The target was a bacterial methylated-DNA--protein-cysteine methyltransferase.

Target sequence: MAKTVTRTIQTGGEKYSLETRLGRLSLVFSLRGLRRLLIYPDADNISTGGPEPPHVWQAEVVQALRNYFAGRAHNFDHLKLDLKGTPFQLRVWAALRMIPFGTTVSYGELGRNLGLPKGARAVGGALRANPLPIIIPCHRVVSADGSLGGFSAGLQVKHWLLEHEQGFKDAAI

Starting minibinder sequence: MTKKEEFEEYAEQRIDSLKYFYEALKDGLLDPGDKENVKELLKISYELFKLVAKRYGMEDSEVFKKYKKLYEELEKAL

The predicted pose of the binder on its target:
Amino acid sequence: MAKTVTRTIQTGGEKYSLETRLGRLSLVFSLRGLRRLLIYPDADNISTGGPEPPHVWQAEVVQALRNYFAGRAHNFDHLKLDLKGTPFQLRVWAALRMIPFGTTVSYGELGRNLGLPKGARAVGGALRANPLPIIIPCHRVVSADGSLGGFSAGLQVKHWLLEHEQGFKDAAI
Amino acid sequence: MTKKEEFEEYAEQRIDSLKYFYEALKDGLLDPGDKENVKELLKISYELFKLVAKRYGMEDSEVFKKYKKLYEELEKAL
Repeated sequence: MAKTVTRTIQTGGEKYSLETRLGRLSLVFSLRGLRRLLIYPDADNISTGGPEPPHVWQAEVVQALRNYFAGRAHNFDHLKLDLKGTPFQLRVWAALRMIPFGTTVSYGELGRNLGLPKGARAVGGALRANPLPIIIPCHRVVSADGSLGGFSAGLQVKHWLLEHEQGFKDAAI
Repeated sequence: MTKKEEFEEYAEQRIDSLKYFYEALKDGLLDPGDKENVKELLKISYELFKLVAKRYGMEDSEVFKKYKKLYEELEKAL
């Protein structure tokens, strides 16, 4: 079950921690939106939960993540995000957001969809550069044989996220 | 949820995202220099949506047709 940790907001960039069954998530907000999501697996730093972040749009990010970890209906499409990347990275990340919860695609399928039939390596580079894992679901891209490939937060985290999503689909009644 | 219900929920979320974009386009909020890039992003999203629909066996569904119609309207407006 996801645990919530709130930190005091500071000027010039707001950092917020969310405790989850995966571990601690660190959220970095800019004035324009969520800029970074960092995953610290096995961090059991339990803090008393504080109130929601002061801005409604920040609280929406936290609540959407809570719903994701609970396996409940969640919507990442309306979240206020501050994405910066090359045009190619932005195209890859846009495609990733179309992959539903509990579904995977291969690197090759994604490359072909992007008009790059031999682009699996370049796609992999853009996946590693993903600033917002989970929200931009790079963990849902796997090798054609079903093996995990790579993941910036480590293969154990990728495996956990995939098992988490499959577990709720198998248990959905 | 059944697979049909899963796809329908997913598709309605995608339709809502296209509607938000359509309203922004109508309001003139699109960067004038990015028209071709925006067309490319819409096409990528639609191709992914079709891939997902095929895997769910939902390419003939009403919700798929609704998404397709909205995508085609957006493409023409650009």

However plausible they seem, the structures and binding effects described here were computed, not measured.

The first variant changed tyrosine 10 to tryptophan in the binder's first helix, and predicted binding was much weaker than for the starting design. Tyr10 had hydrogen-bonded to the backbone of the target's Met98 and rested against Pro100, whereas the variant could not be placed reliably on the target. Tryptophan is bulkier and lacks the hydroxyl, so it probably could not reproduce this arrangement. The starting design remained the current lead.

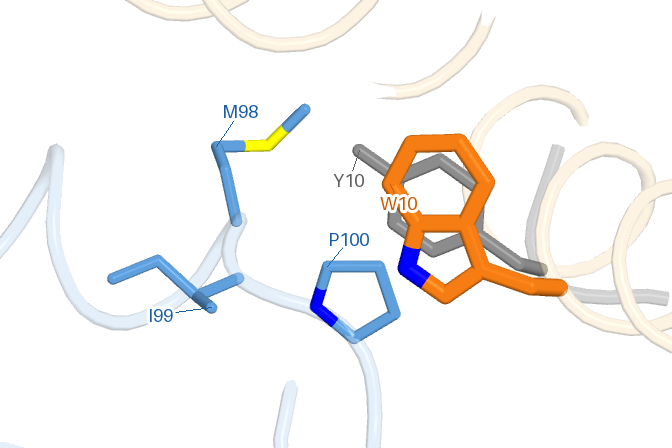
Binder tyrosine 10 (gray) to tryptophan (orange), with the target's Met98, Ile99 and Pro100 in blue. In every panel, a dashed line is a polar contact in that particular model; the text goes by what most predictions agree on, which may be fewer bonds.

Farther along that helix, swapping tyrosine 20 to tryptophan was predicted to weaken binding greatly. Tyr20 had lain against the target's His78, and no dependable complex emerged without it. The larger ring may have fitted poorly beside the histidine.

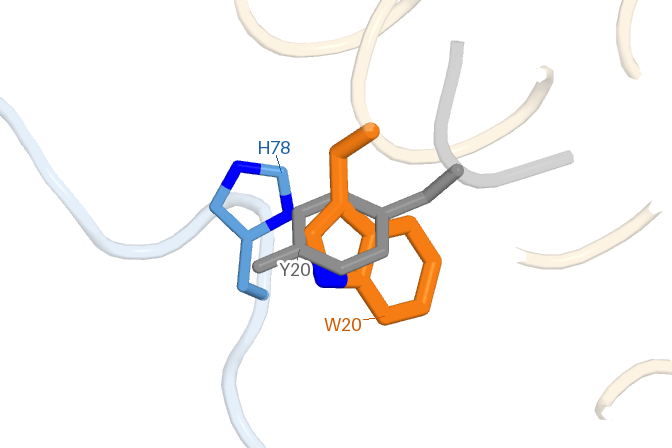
Binder tyrosine 20 to tryptophan, beside the target's His78.

Changing arginine 14 to glutamate, also in the first helix, sharply reduced predicted binding. Arg14 had formed a salt bridge with the target's Asp77 and leaned on Met98. The variant's position was uncertain, but a likely cause was that attraction to Asp77 had become repulsion between two carboxylates.

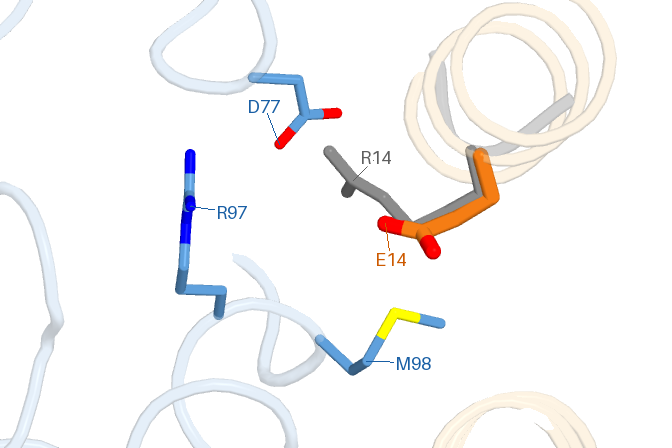
Binder arginine 14 to glutamate, overlaid on the earlier design's pose, with target Asp77, Arg97 and Met98.

In the second helix, leucine 48 to glutamate gave a variant predicted to bind far more weakly. Leu48 had nestled among the target's Ala95, Met98 and Asn113, and the swap left no well-defined binding mode. Burying a charge on this largely nonpolar patch would presumably strip away its water with little in return.

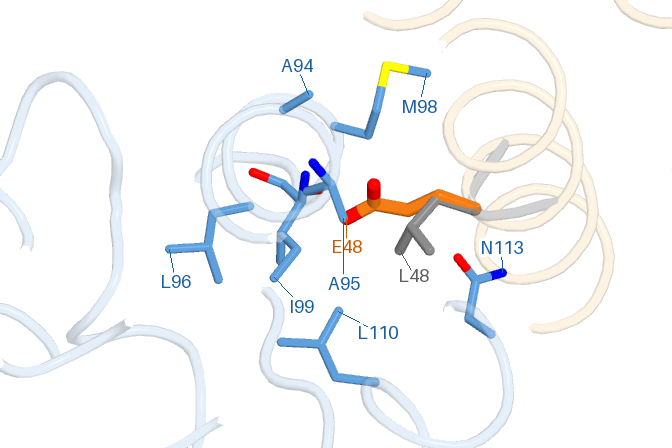
Binder leucine 48 to glutamate, overlaid on the earlier design's pose, with target residues including Ala95, Met98 and Asn113.

With tyrosine 10 changed to glutamate, predicted binding was greatly reduced. No trustworthy arrangement replaced the contacts with the target's Met98 and Pro100. Glutamate offers neither a ring to lay on proline nor a hydroxyl, and together with the tryptophan result this suggested that the site suited tyrosine's particular shape and chemistry.

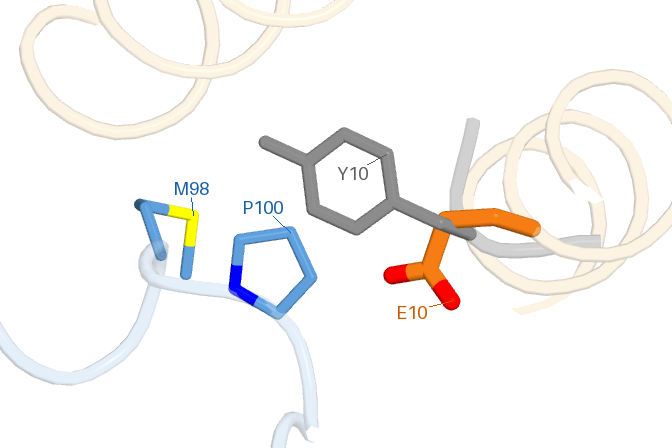
Binder tyrosine 10 to glutamate, with the target's Met98 and Pro100.

The swap of tyrosine 56 to threonine, in the second helix, was predicted to weaken binding severely. Tyr56 had only grazed the target's Thr103 and Lys169, so its contacts did not explain why the variant lacked a clear placement. Threonine branches close to the backbone and may have unsettled the helix.

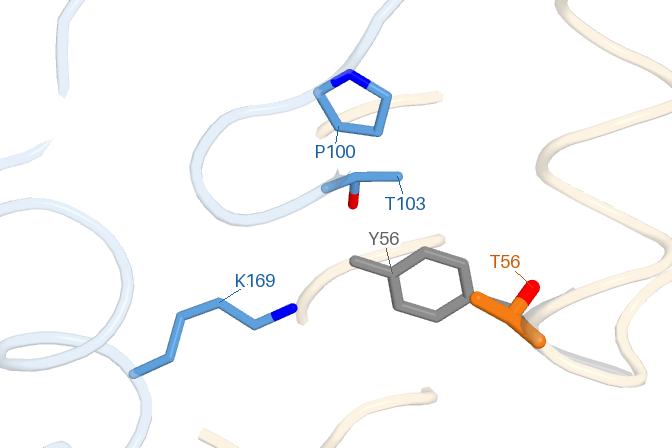
Binder tyrosine 56 to threonine, overlaid on the earlier design's pose, with target Pro100, Thr103 and Lys169.

Earlier in the same helix, glutamate 40 to asparagine made predicted binding much weaker. Glu40 had sat against the target's Arg91, while the new complex was too uncertain to interpret. Although no salt bridge had been modelled, a long acidic side chain plausibly complemented the arginine better than a short neutral one.

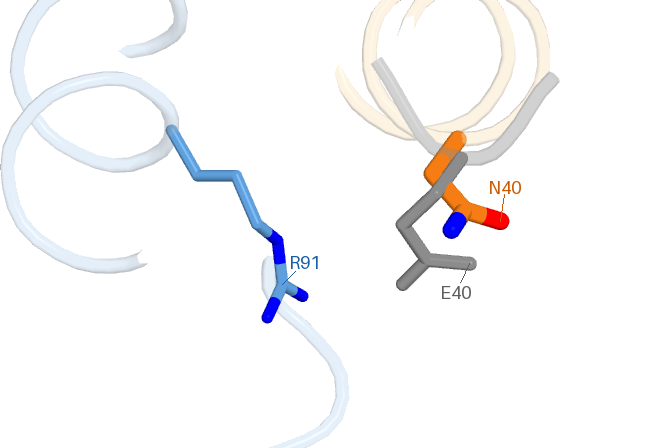
Binder glutamate 40 to asparagine, beside the target's Arg91.

A variant changing phenylalanine 49 to asparagine in the second helix was predicted to bind much more weakly. Phe49 had pressed against the target's Met98, and no reliable fit was found for its replacement. Aromatic rings pair well with methionine, and a small polar amide probably could not provide the same cover.

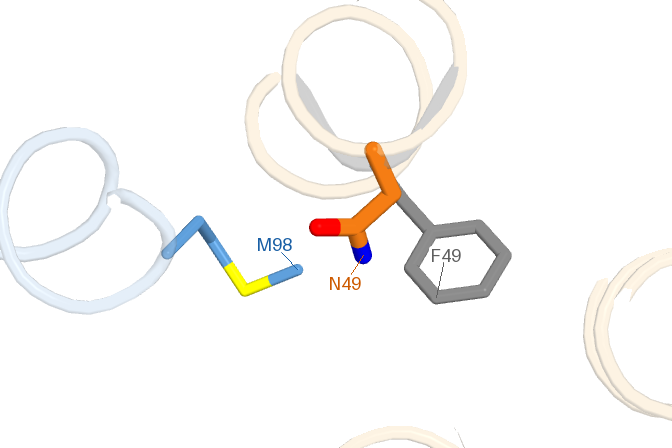
Binder phenylalanine 49 to asparagine, overlaid on the earlier design's pose, with target Met98.

Swapping aspartate 16 to glutamate in the first helix left predicted binding essentially unchanged. Both side chains merely brushed the target's His78, so the extra length added no contact while the charge stayed the same. The swap was not kept.

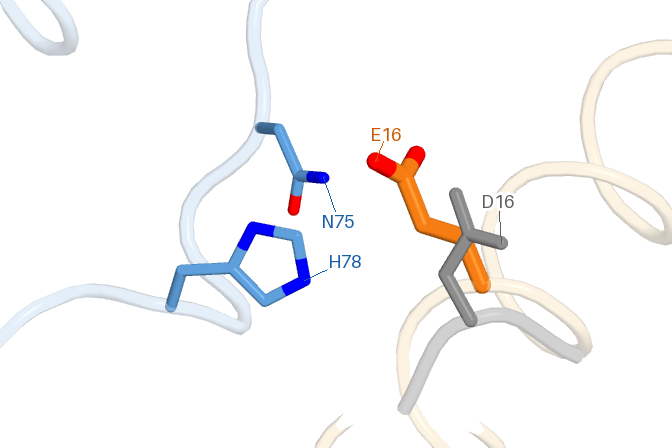
Binder aspartate 16 to glutamate, with the target's Asn75 and His78.

At the binder's amino terminus, methionine 1 to phenylalanine was predicted to weaken binding substantially. Met1 had scarcely reached the target's Ala172 and Ile173. Phe1 settled against Ala172, but the binder's Gln13 lost its hydrogen bond to the backbone of the target's His74. Closer contact at the edge may thus have cost a better fit elsewhere.

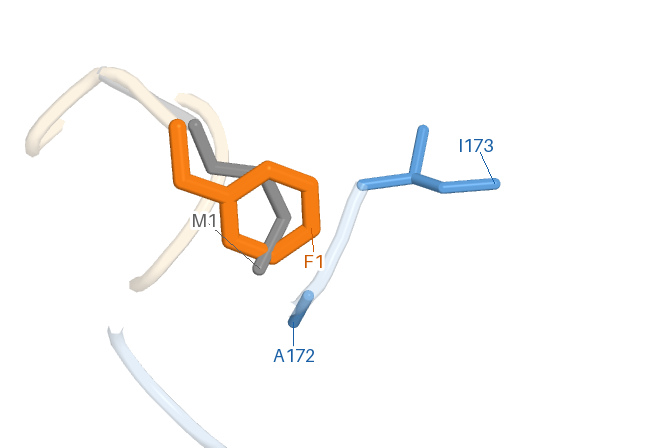
Binder methionine 1 to phenylalanine, with the old binder overlaid on the new pose beside target Ala172 and Ile173.

Changing tyrosine 56 to glutamine greatly reduced predicted binding. The faint contacts with the target's Thr103 and Lys169 again did not account for the poorly defined complex. Because glutamine suits helices, branching could not explain both results here, and the shared loss of the aromatic ring, perhaps a support for the binder's own fold, seemed a likelier cause.

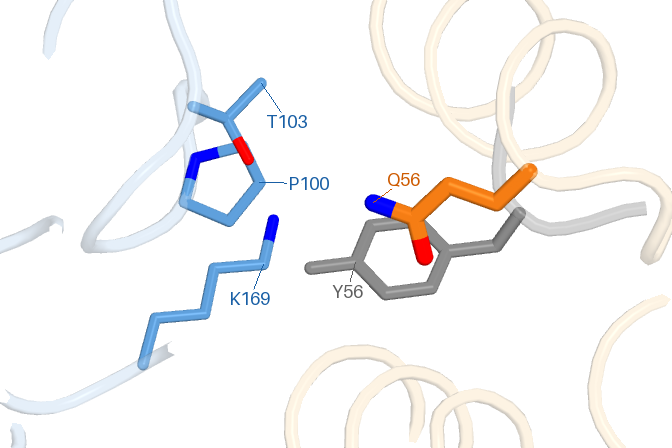
Binder tyrosine 56 to glutamine, with the target's Pro100, Thr103 and Lys169.

After a swap of isoleucine 44 to leucine in the second helix, predicted binding was far weaker. Ile44 had fitted against the target's Arg91, Ala95 and Leu114, but the variant found no convincing position. The two side chains are equal in size and similarly nonpolar, which pointed to shape as the deciding property.

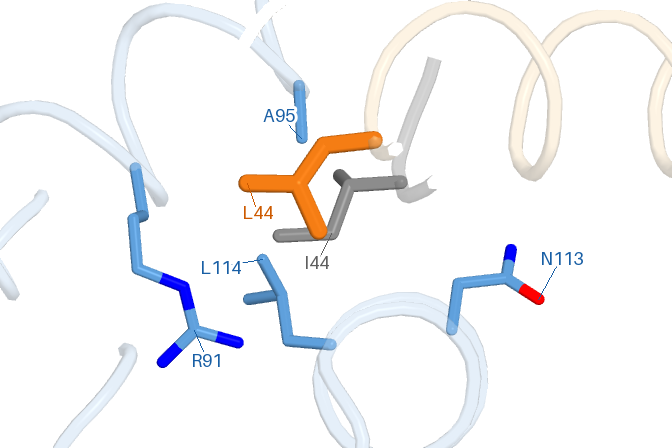
Binder isoleucine 44 to leucine, with the target's Arg91, Ala95, Asn113 and Leu114.

Aspartate 16 to leucine was predicted to weaken binding markedly. The aspartate's marginal contact with the target's His78 offered little explanation for the uncertain complex that followed. Since glutamate had been tolerated, this position may have favored an acidic, or at least polar, side chain.

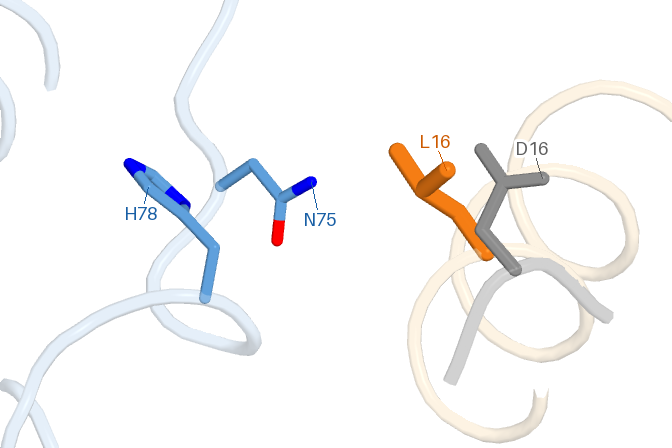
Binder aspartate 16 to leucine, with the target's Asn75 and His78.

With leucine 48 changed to tyrosine, predicted binding was about the same. The ring kept the contacts with the target's Met98 and Asn113 and traded Ala95 for Ile99. The patch apparently had room for a larger, mostly nonpolar group, but the exchange brought no clear gain, and the starting design was still the current lead.

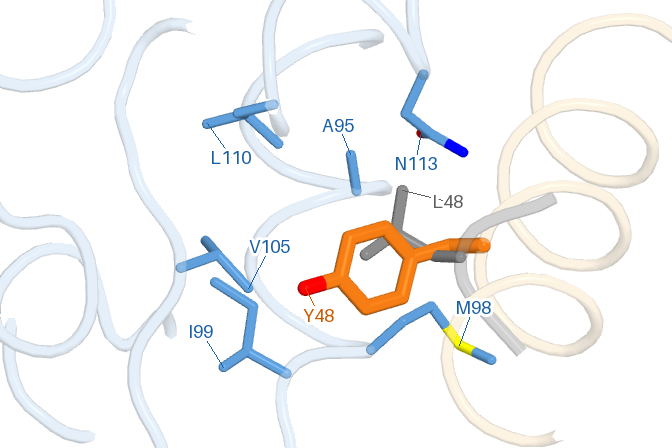
Binder leucine 48 to tyrosine, with target residues including Ala95, Met98, Ile99 and Asn113.

Swapping leucine 48 to asparagine left predicted binding much weaker. The leucine's fit against the target's Ala95, Met98 and Asn113 gave way to an unresolved binding mode. Asparagine is neutral, so this result and the glutamate one together implicated the loss of nonpolar surface rather than charge alone.

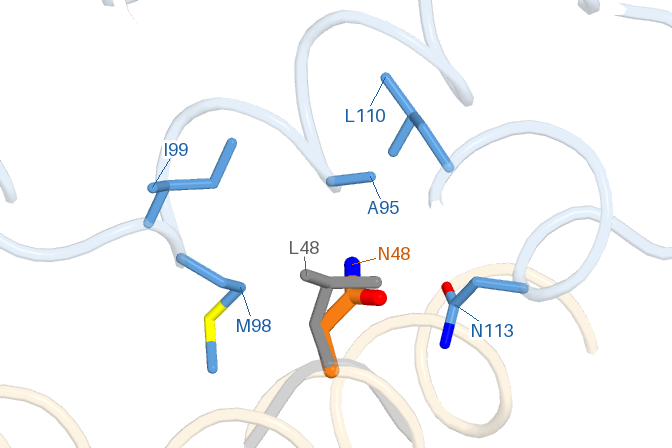
Binder leucine 48 to asparagine, overlaid on the earlier design's pose, with target residues including Ala95, Met98 and Asn113.

Swapping leucine 48 to methionine was predicted to strengthen binding greatly. Met48 retained the contacts with the target's Ala95, Met98 and Asn113 and also reached Leu110. Its flexible, unbranched chain probably extended into nonpolar space that neither leucine nor tyrosine had filled. This variant became the current lead.

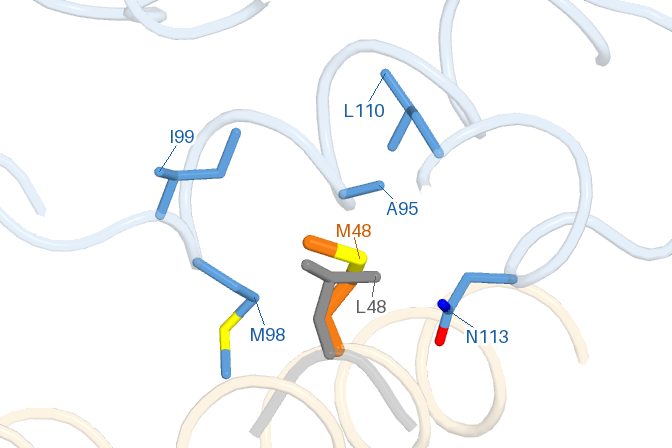
Binder leucine 48 to methionine, with the target's Ala95, Met98, Ile99, Leu110 and Asn113.

On that background, arginine 14 to lysine improved predicted binding. Lys14 preserved the salt bridge to the target's Asp77 and the contact with Met98, and added a hydrogen bond to the backbone of Arg97. The backbone of the binder's Met48 also gained a hydrogen bond to the target's Asn113. Given the earlier glutamate result, positive charge seemed to be the requirement, with lysine's compact tip perhaps fitting better. The variant, carrying both swaps, became the current lead.

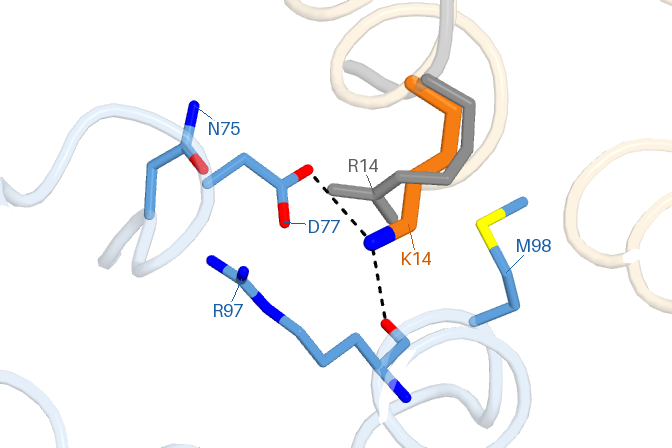
Binder arginine 14 to lysine, with the target's Asn75, Asp77, Arg97 and Met98.

Changing arginine 55 to tyrosine in the second helix left predicted binding roughly level with that of the current lead. Arg55 had made a salt bridge with the target's Glu109 and a hydrogen bond to the backbone of Thr104. Tyr55 instead lay against Thr103, Val105 and Glu109 and hydrogen-bonded to that glutamate. Meanwhile the binder's Met48 gained contact with the target's Ile99 but lost its backbone hydrogen bond to Asn113. Gains and losses appeared to cancel, and arginine was retained.

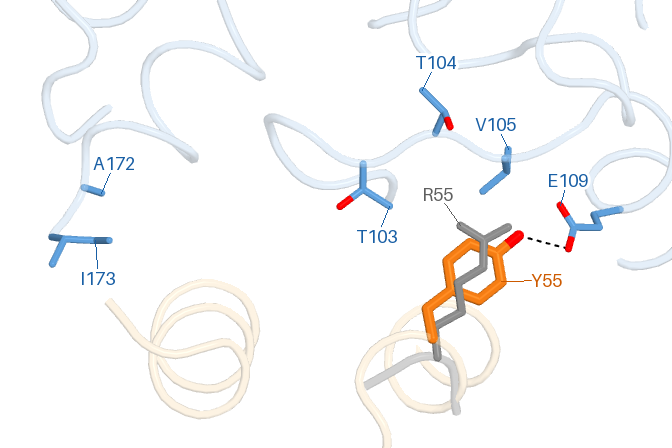
Binder arginine 55 to tyrosine, with target residues including Thr103, Thr104, Val105 and Glu109.

The best design overall combined leucine 48 to methionine with arginine 14 to lysine. It had a confidently modelled interface and was predicted to bind far more tightly than the starting design.

Final sequence: MTKKEEFEEYAEQKIDSLKYFYEALKDGLLDPGDKENVKELLKISYEMFKLVAKRYGMEDSEVFKKYKKLYEELEKAL

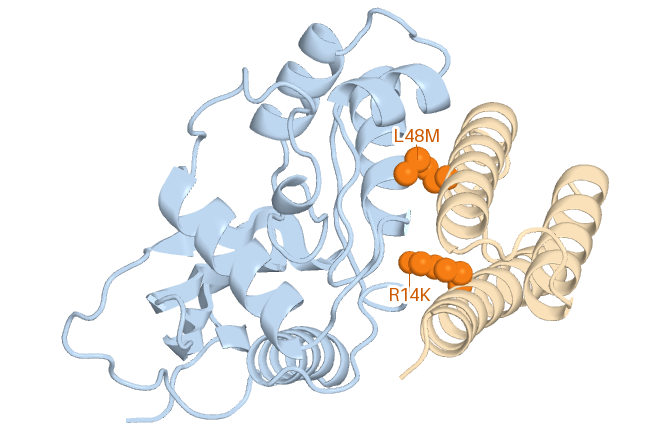
The whole final complex, with the target pale blue, the binder pale orange, and the changed side chains Lys14 and Met48 as orange spheres.

Taken together, the predictions favored a binder that surrounded the target's Met98 and covered the nonpolar surface beside it. On the binder's second helix, this meant methionine at position 48 reaching toward the target's Leu110, phenylalanine at 49, and the particular shape of isoleucine at 44. On the first helix, it meant tyrosines at 10 and 20, facing the target's Pro100 and His78 respectively.

Around that core, the predictions favored complementary charges: a positive residue at binder position 14, preferably lysine, for the target's Asp77, and glutamate at 40 beside the target's Arg91. Position 55 could engage the target's Glu109 through either arginine or tyrosine. Despite their slight contacts, an acidic residue at 16 and tyrosine at 56 were worth preserving. The changes to avoid, by these predictions, were an acid at 10, 14 or 48, asparagine at 40, 48 or 49, tryptophan at 10 or 20, leucine at 16 or 44, and phenylalanine at the amino terminus.